# Reading a minibinder interface, side chain by side chain

The target is a GNAT family N-acetyltransferase.

Target sequence: MTGTTGTTGTTGATWTSAPEAFDSPDSALLRRDYYDEVAGRYWGRPATAEEIDEGLTGDGAELLVPPTGEFVVGRFGGRPAACAGLLVVDTGVAELTRVFVRPEYRGTGGGALLMAAVEDVARALGVRTLRLDTRSDLVEARGLYAKHGYREVPAFHRRQYAEHWFAKDLPEL

Starting binder sequence: MTREEMKALGRKLIEELREYGDEIDGFFAYIALKKAFKASGGTDDNDPDFKALKEELQATTKEIILEN

Predicted complex (target, then binder):
């Protein structure tokens, strides 16, 4: 029996999260995976690589750089595993977008670390309120947000397909 | 699909995006526009009609993001 010869993933692997360019190789692959899952939800089928290529041309990710935003990548054991985008939409207000954890890493604590990192980035950008809307659980979205102190609020815009709106104030630490 | 039908679809996608879209809708609108272009016989991404609509879609997506 060789059950003790391998290091368990939990003892040898940790989550980290940090800002990373939206167009780095790892960020680009995470964004592709995000949109493939989104396509599955809206179309009931996976996207083709060509469809992803074309869609990424139109998604506005170039705004995910300071001062208009930022992109954050979560890594598990050094492997890119999660991401979130931040878009500054008003003085002191930003919205979360493209919140995604790769399926094989869900339930391992990465979502929590990612949310903490995004909040730190938001504070560095002068953000005092984070907001988001959801489109039917693209990831563990509502459960994740509630655990991190987001409260459900009345709609703050008229985006089609948004069903729930959340906000959290970021007091000075 | 005819060239004129492709262009009409492109203008409709831009209008809908402007009224109630977000970055996810921008993603899907590009896919729809490219499919319509191919269905109209288009093969060159530098085609003036396609390029104009593509650029307007990109601009519209950014405007929506910045206005929210």
């Amino acid at each position: 029996m060789t059950g003790t010869t391998g290091t368990t993933g939990t003892t040898g692997a940790t989550w980290t999260s940090a800002p990373e360019a939206f167009d780095s190789p790892d960020s680009a692959l995470l964004r592709r995976d995000y949109y493939d899952e989104v396509a599955g939800r809206y179309w009931g089928r996976p996207a083709t690589a060509e469809e992803i290529d074309e869609g990424l041309t139109g998604d506005g990710a170039e705004l995910l750089v300071p001062p208009t935003g930022e992109f954050v990548v979560g890594r598990f054991g050094g492997r890119p595993a999660a991401c979130a985008g931040l878009l500054v939409v008003d003085t002191g207000v930003a919205e979360l977008t493209r919140v995604f954890v790769r399926p094989e890493y869900r339930g391992t604590g990465g979502g929590a670390l990612l949310m903490a990192a995004v909040e730190d980035v938001a504070r560095a950008l002068g953000v005092r309120t984070l907001r988001l809307d959801t489109r039917s659980d693209l990831v563990e979205a509502r459960g994740l947000y509630a655990k991190h102190g987001y409260r459900e609020v009345p709609a703050f815009h008229r985006r089609q397909y948004a069903e729930h709106w959340f906000a959290k104030d970021l007091p000075e630490l | 699909m005819t060239r004129e039908e492709m262009k009409a679809l492109g203008r409709k996608l831009i209008e809908e995006l402007r009224e109630y879209g977000d970055e996810i809708d921008g993603f899907f609108a590009y896919i729809a526009l490219k499919k319509a272009f191919k269905a109209s016989g288009g093969t060159d991404d530098n085609d003036p009609d396609f390029k104009a609509l593509k650029e307007e879609l990109q601009a519209t997506t950014k405007e929506i993001i910045l206005e929210n």

The structures and binding effects described here, however plausible, are computed and have not been measured.

## Contacts from the second and third helices

Problem: The binder's Asp22 forms salt bridges with target Arg135 and Arg159, while its Phe27 rests against target Tyr35, Ile52, Gly55 and Leu56. What happens with Asp22 to Asn plus Phe27 to Leu?

Solution: The variant underperforms in silico, with no reliable binding pose. Either the lost charge or the lost ring could be responsible. Only improvements are carried forward, so the start remains the best design so far.

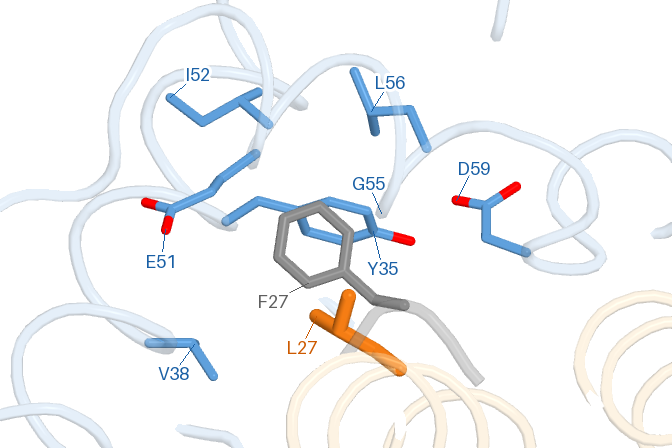
Phe27 to Leu, with the old side chain gray, the new one orange, and target residues including Tyr35, Ile52 and Leu56 blue. Only one of the repeated predictions is pictured each time, with dashes for its possible hydrogen bonds; the discussion ignores those that don't recur across predictions.

Problem: Leu66, in the binder's third helix, touches target Leu63 and Thr68. Does Leu66 to Trp make a difference?

Solution: Predicted binding is about the same. Tryptophan meets the same partners, so its extra bulk seems to add little.

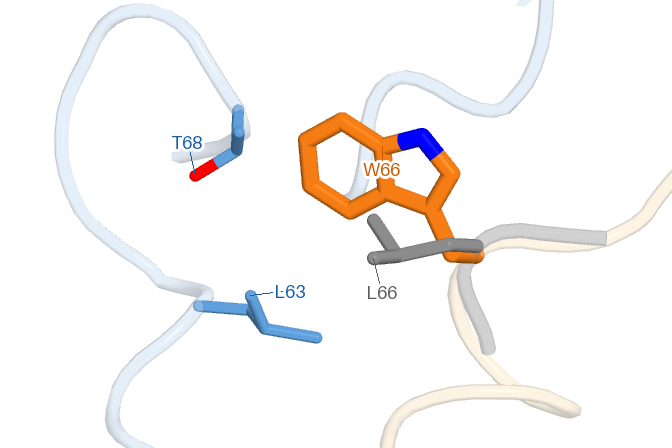
Leu66 to Trp beside target Leu63 and Thr68.

Problem: Binder Lys62 pairs with target Glu62 and leans on target Leu63. How does Lys62 to Leu fare?

Solution: The substitution is predicted to be harmless, but brings no gain. The binder adopts a different pose, with Leu62 grazing target Met115 and Phe166, so this says little about the original salt bridge.

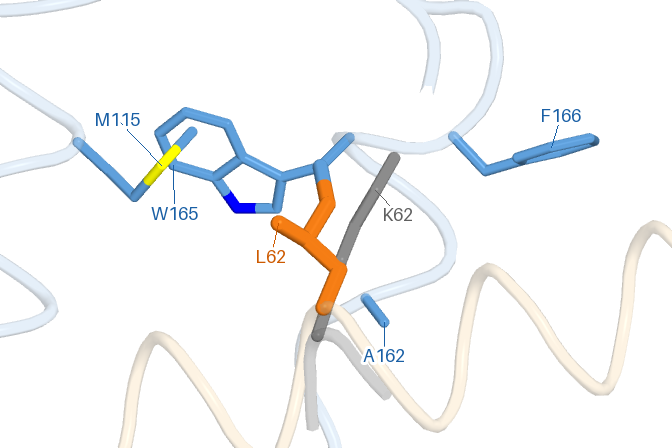
Lys62 to Leu near target Met115 and Phe166, with the old binder superimposed on the new pose.

## The nonpolar face and its neighbors

Problem: In the binder's second helix, Asp25 forms a salt bridge with target Arg135, and Phe27 contacts the target patch around Tyr35. What of Asp25 to Leu with Phe27 to Leu?

Solution: This is a poorer predicted binder, and it cannot be placed with confidence. Both variants containing Leu27 fall behind, which suggests that the ring matters, though neither isolates it.

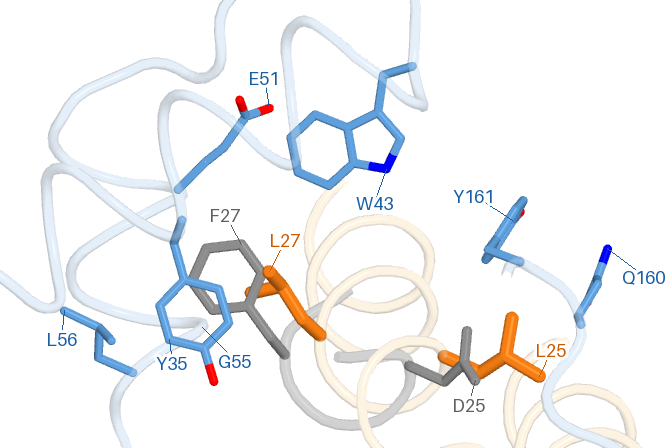
Phe27 to Leu and Asp25 to Leu, with target Tyr35, Trp43, Gln160 and Tyr161.

Problem: Binder Ile31 sits against target Trp43, Glu51 and Gly55, and binder Ile65 against target Gly60, Leu63 and Leu87. What follows from Ile31 to Arg and Ile65 to Met?

Solution: The pair is expected to reduce affinity, and no dependable pose emerges. Burying a charge beside target Trp43 may be costly, but the two effects cannot be separated.

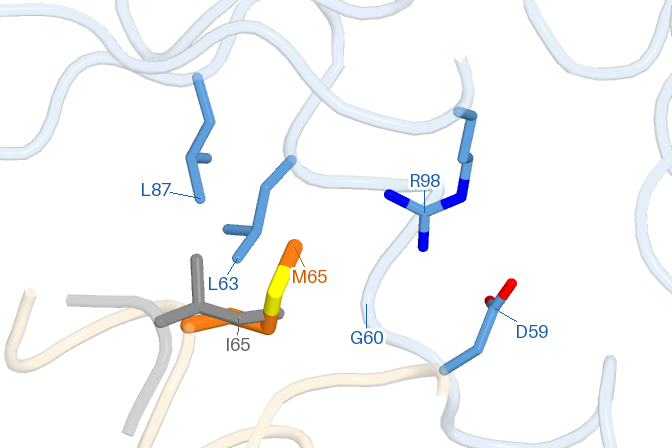
Ile65 to Met among target Gly60, Leu63 and Leu87.

Problem: Binder Phe28 nestles among target Val38, Ala39, Tyr42 and Trp43. What does Phe28 to Val do?

Solution: The variant is predicted to bind more weakly. Its placement is uncertain, but valine is probably too short to fill this aromatic-lined pocket.

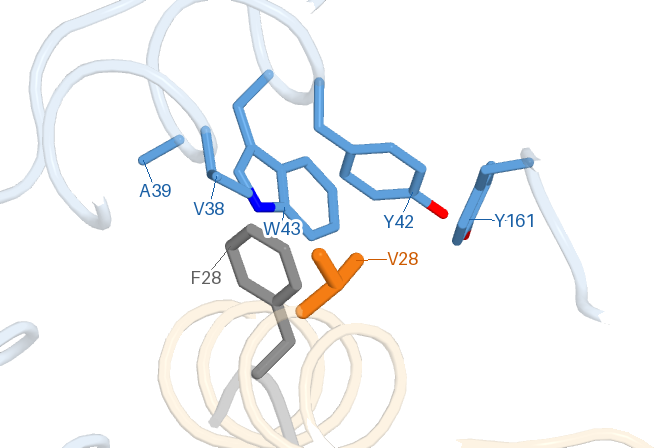
Phe28 to Val, with target Val38, Ala39, Tyr42 and Trp43.

## Around the start of the second helix

Problem: Binder Asp22 pairs with target Arg135 and Arg159. Binder Glu23 pairs with target Arg98 and Arg159 and hydrogen bonds to target Thr97. How do Asp22 to Trp and Glu23 to His perform together?

Solution: Predicted affinity hardly moves. Neither new side chain holds a lasting target contact, suggesting that the original salt bridges give little net benefit.

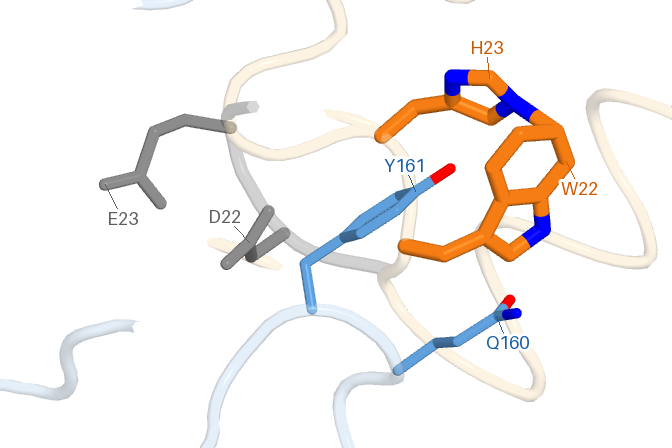
Asp22 to Trp and Glu23 to His, with target Gln160 and Tyr161 and the old binder overlaid on the new pose.

Problem: Binder Asp25 pairs with target Arg135, and binder Phe28 occupies the pocket at target Tyr42 and Trp43. What about Asp25 to Gln with Phe28 to Trp?

Solution: The combination is predicted to be harmful and yields no convincing pose. Tryptophan may be too large for the pocket, although glutamine could share the blame.

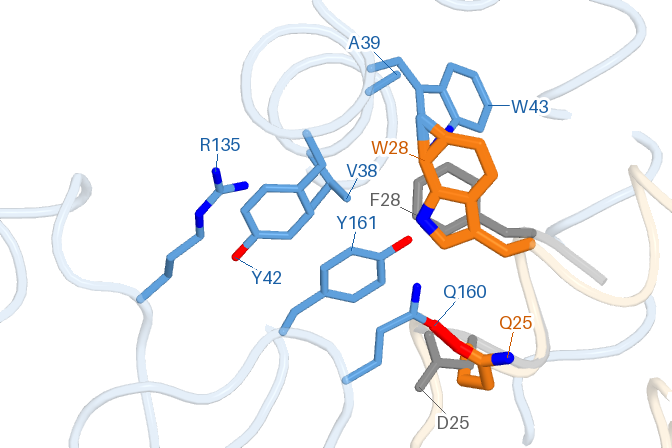
Phe28 to Trp and Asp25 to Gln, with target Tyr42, Trp43 and Arg135.

Problem: Binder Phe27 and Ile31 both touch target Gly55, as well as target Tyr35 and Trp43 respectively. What comes of Phe27 to Thr and Ile31 to Lys?

Solution: The variant underperforms in silico, and its pose is unresolved. More polar side chains probably cover this part of the target less well.

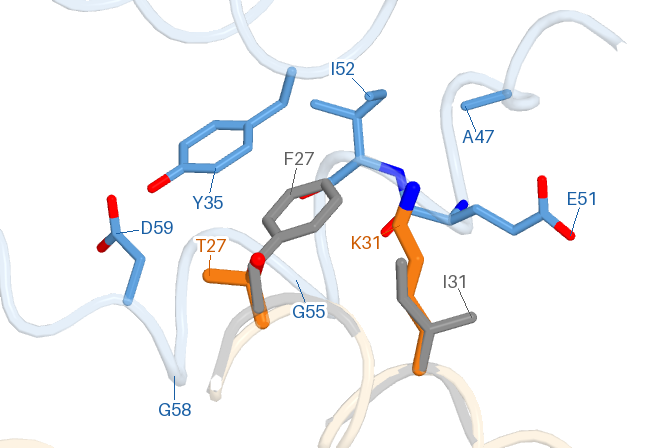
Phe27 to Thr and Ile31 to Lys, overlaid on the earlier pose near target Tyr35, Glu51 and Gly55.

Problem: Tyr20, in the binder's first helix, touches target Gln160, and their backbones share a hydrogen bond. Does Tyr20 to His matter?

Solution: The variant is an equally good predicted binder, near enough, and is not kept. Histidine adds contact with target Arg158, and the hydrogen bond survives, presumably because it needs no particular side chain.

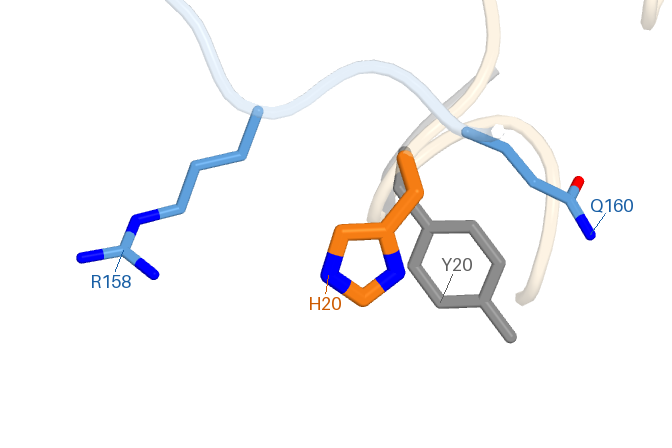
Tyr20 to His beside target Arg158 and Gln160.

Problem: Binder Asp25 offers its charge to target Arg135. What is the effect of Asp25 to Ala alone?

Solution: The variant outperforms the start in silico and becomes the best design so far. Alanine only brushes target Gln160 and Tyr161, while the backbone of binder Gly21 gains a hydrogen bond to target Arg159. Stripping water from aspartate may have cost more than its salt bridge repaid, or a smaller residue may let the nearby loop settle.

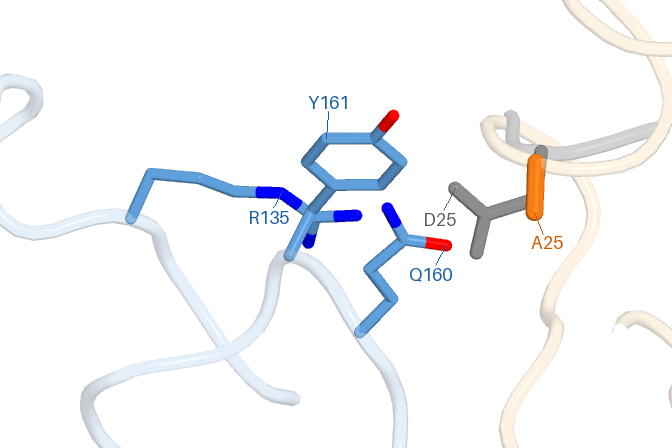
Asp25 to Ala, with target Arg135, Gln160 and Tyr161.

Problem: With Ala25 in place, binder Phe28 touches target Val38, Ala39, Tyr42, Trp43 and Tyr161. How does Phe28 to Tyr compare?

Solution: It is expected to reduce affinity, and no trustworthy pose is found. The pocket may lack room or a partner for the hydroxyl. Together with the valine and tryptophan variants, this points to a close fit around phenylalanine.

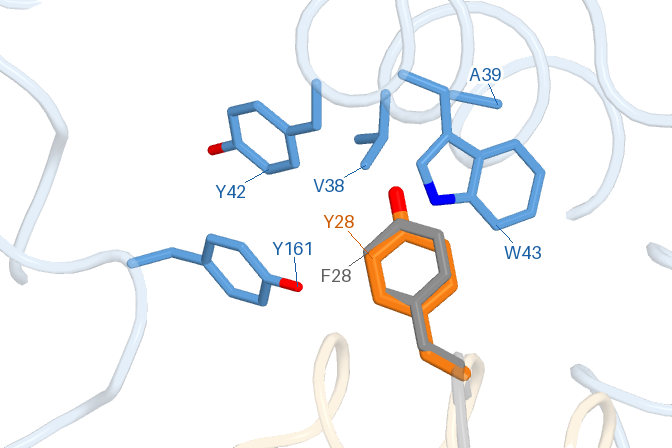
Phe28 to Tyr among target Val38, Tyr42, Trp43 and Tyr161.

## The edges of the nonpolar face

Problem: Binder Lys35 forms a salt bridge with target Glu51 but lies near the like charge of target Arg45. What does Lys35 to Met bring?

Solution: Predicted binding stays level, so lysine is retained. Methionine finds no steady partner, and losing both an attraction and a repulsion may roughly cancel out.

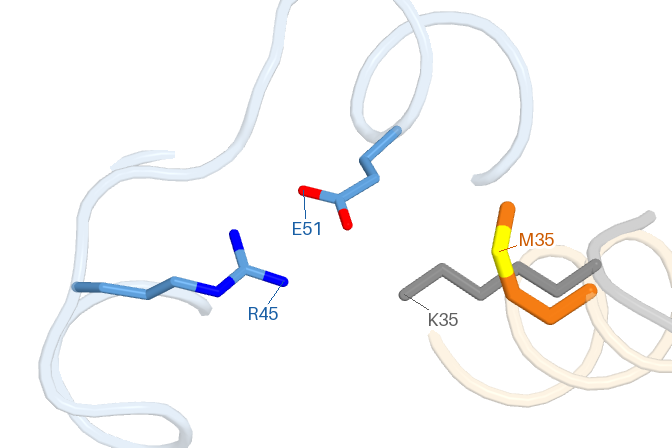
Lys35 to Met near target Arg45 and Glu51.

Problem: Binder Glu23 now touches target Asp59 and Arg98 and hydrogen bonds to target Thr97, while binder Ile65 meets target Gly60, Leu63 and Leu87. What happens with Glu23 to Phe and Ile65 to Met?

Solution: This variant is predicted to bind far more tightly, and both substitutions join Ala25 in the best design so far. Phe23 lies against target Tyr34, Tyr35, Arg98 and Ser136, while Met65 keeps isoleucine's partners. Elsewhere, binder Gln58 gains a hydrogen bond to the backbone of target Thr57. New aromatic packing is a plausible explanation, but neither substitution is tested alone.

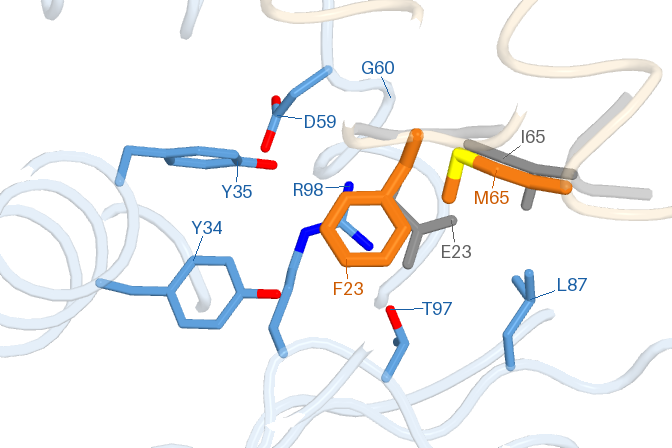
Glu23 to Phe and Ile65 to Met, with target Tyr34, Tyr35, Leu87 and Arg98.

Problem: Binder Tyr30 lies along target Glu54, Thr57 and Gly58. How does Tyr30 to Thr fare?

Solution: The substitution is predicted to be helpful and is carried forward. Threonine touches target Glu54, Gly55 and Gly58, and binder Lys54 gains a salt bridge to target Glu54 and a hydrogen bond to target Thr57. Removing the bulky ring may give that lysine room to approach.

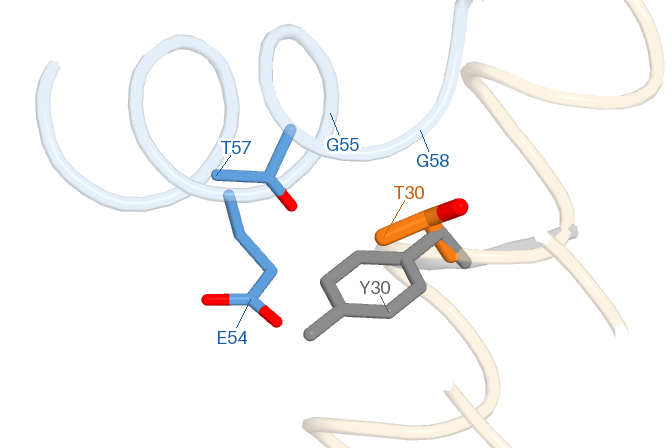
Tyr30 to Thr against target Glu54, Gly55, Thr57 and Gly58.

Problem: Binder Lys35 still pairs with target Glu51, close to target Arg45. What about Lys35 to His?

Solution: Expected affinity is essentially unchanged, and lysine stays. Histidine hydrogen bonds to target Glu51, which, along with less repulsion, may offset the lost salt bridge.

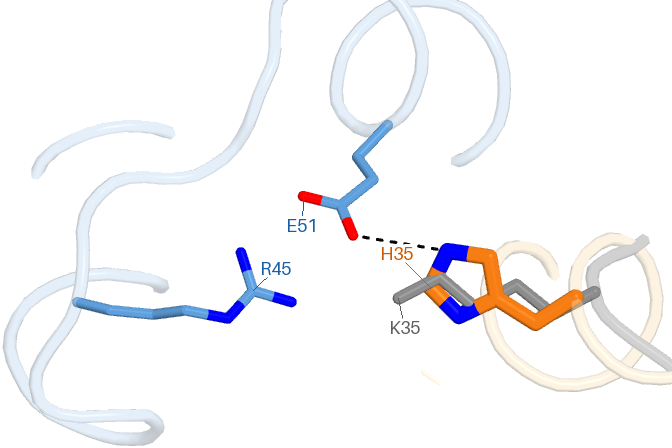
Lys35 to His beside target Arg45 and Glu51.

## The whole interface

The best design overall combines Glu23 to Phe, Asp25 to Ala, Tyr30 to Thr and Ile65 to Met. It is a far better predicted binder than the start, with a confidently modelled interface.

Final binder sequence: MTREEMKALGRKLIEELREYGDFIAGFFATIALKKAFKASGGTDDNDPDFKALKEELQATTKEIMLEN

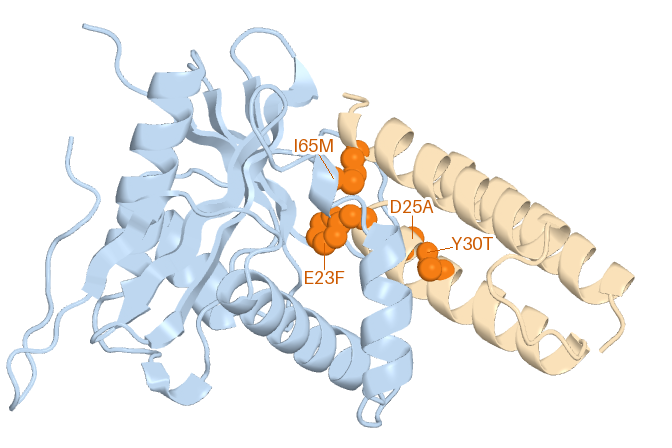
The final complex, with the target pale blue, the binder pale orange, and side chains that differ from the start as orange spheres.

The predictions favor a nonpolar face on the binder's second helix: Phe27 against target Tyr35 and Ile52, Phe28 in the pocket at target Tyr42 and Trp43, and Ile31 alongside. The case for Phe28 is the most direct, since positions 27 and 31 change only in paired substitutions. Binder Phe23, beside target Tyr34 and Tyr35, and binder Met65, on target Leu63 and Leu87, are favored as a pair.

Around that face, the predictions prefer small side chains at binder positions 25 and 30. Binder lysines complement target Glu50, Glu51, Glu54 and Glu62, though Lys35 is replaceable, and binder positions 20 and 66 also tolerate the changes tried. What the predictions advise against is shrinking Phe28 or adding a hydroxyl to it and, less certainly, enlarging it, removing the ring at position 27, or placing a positive charge at position 31.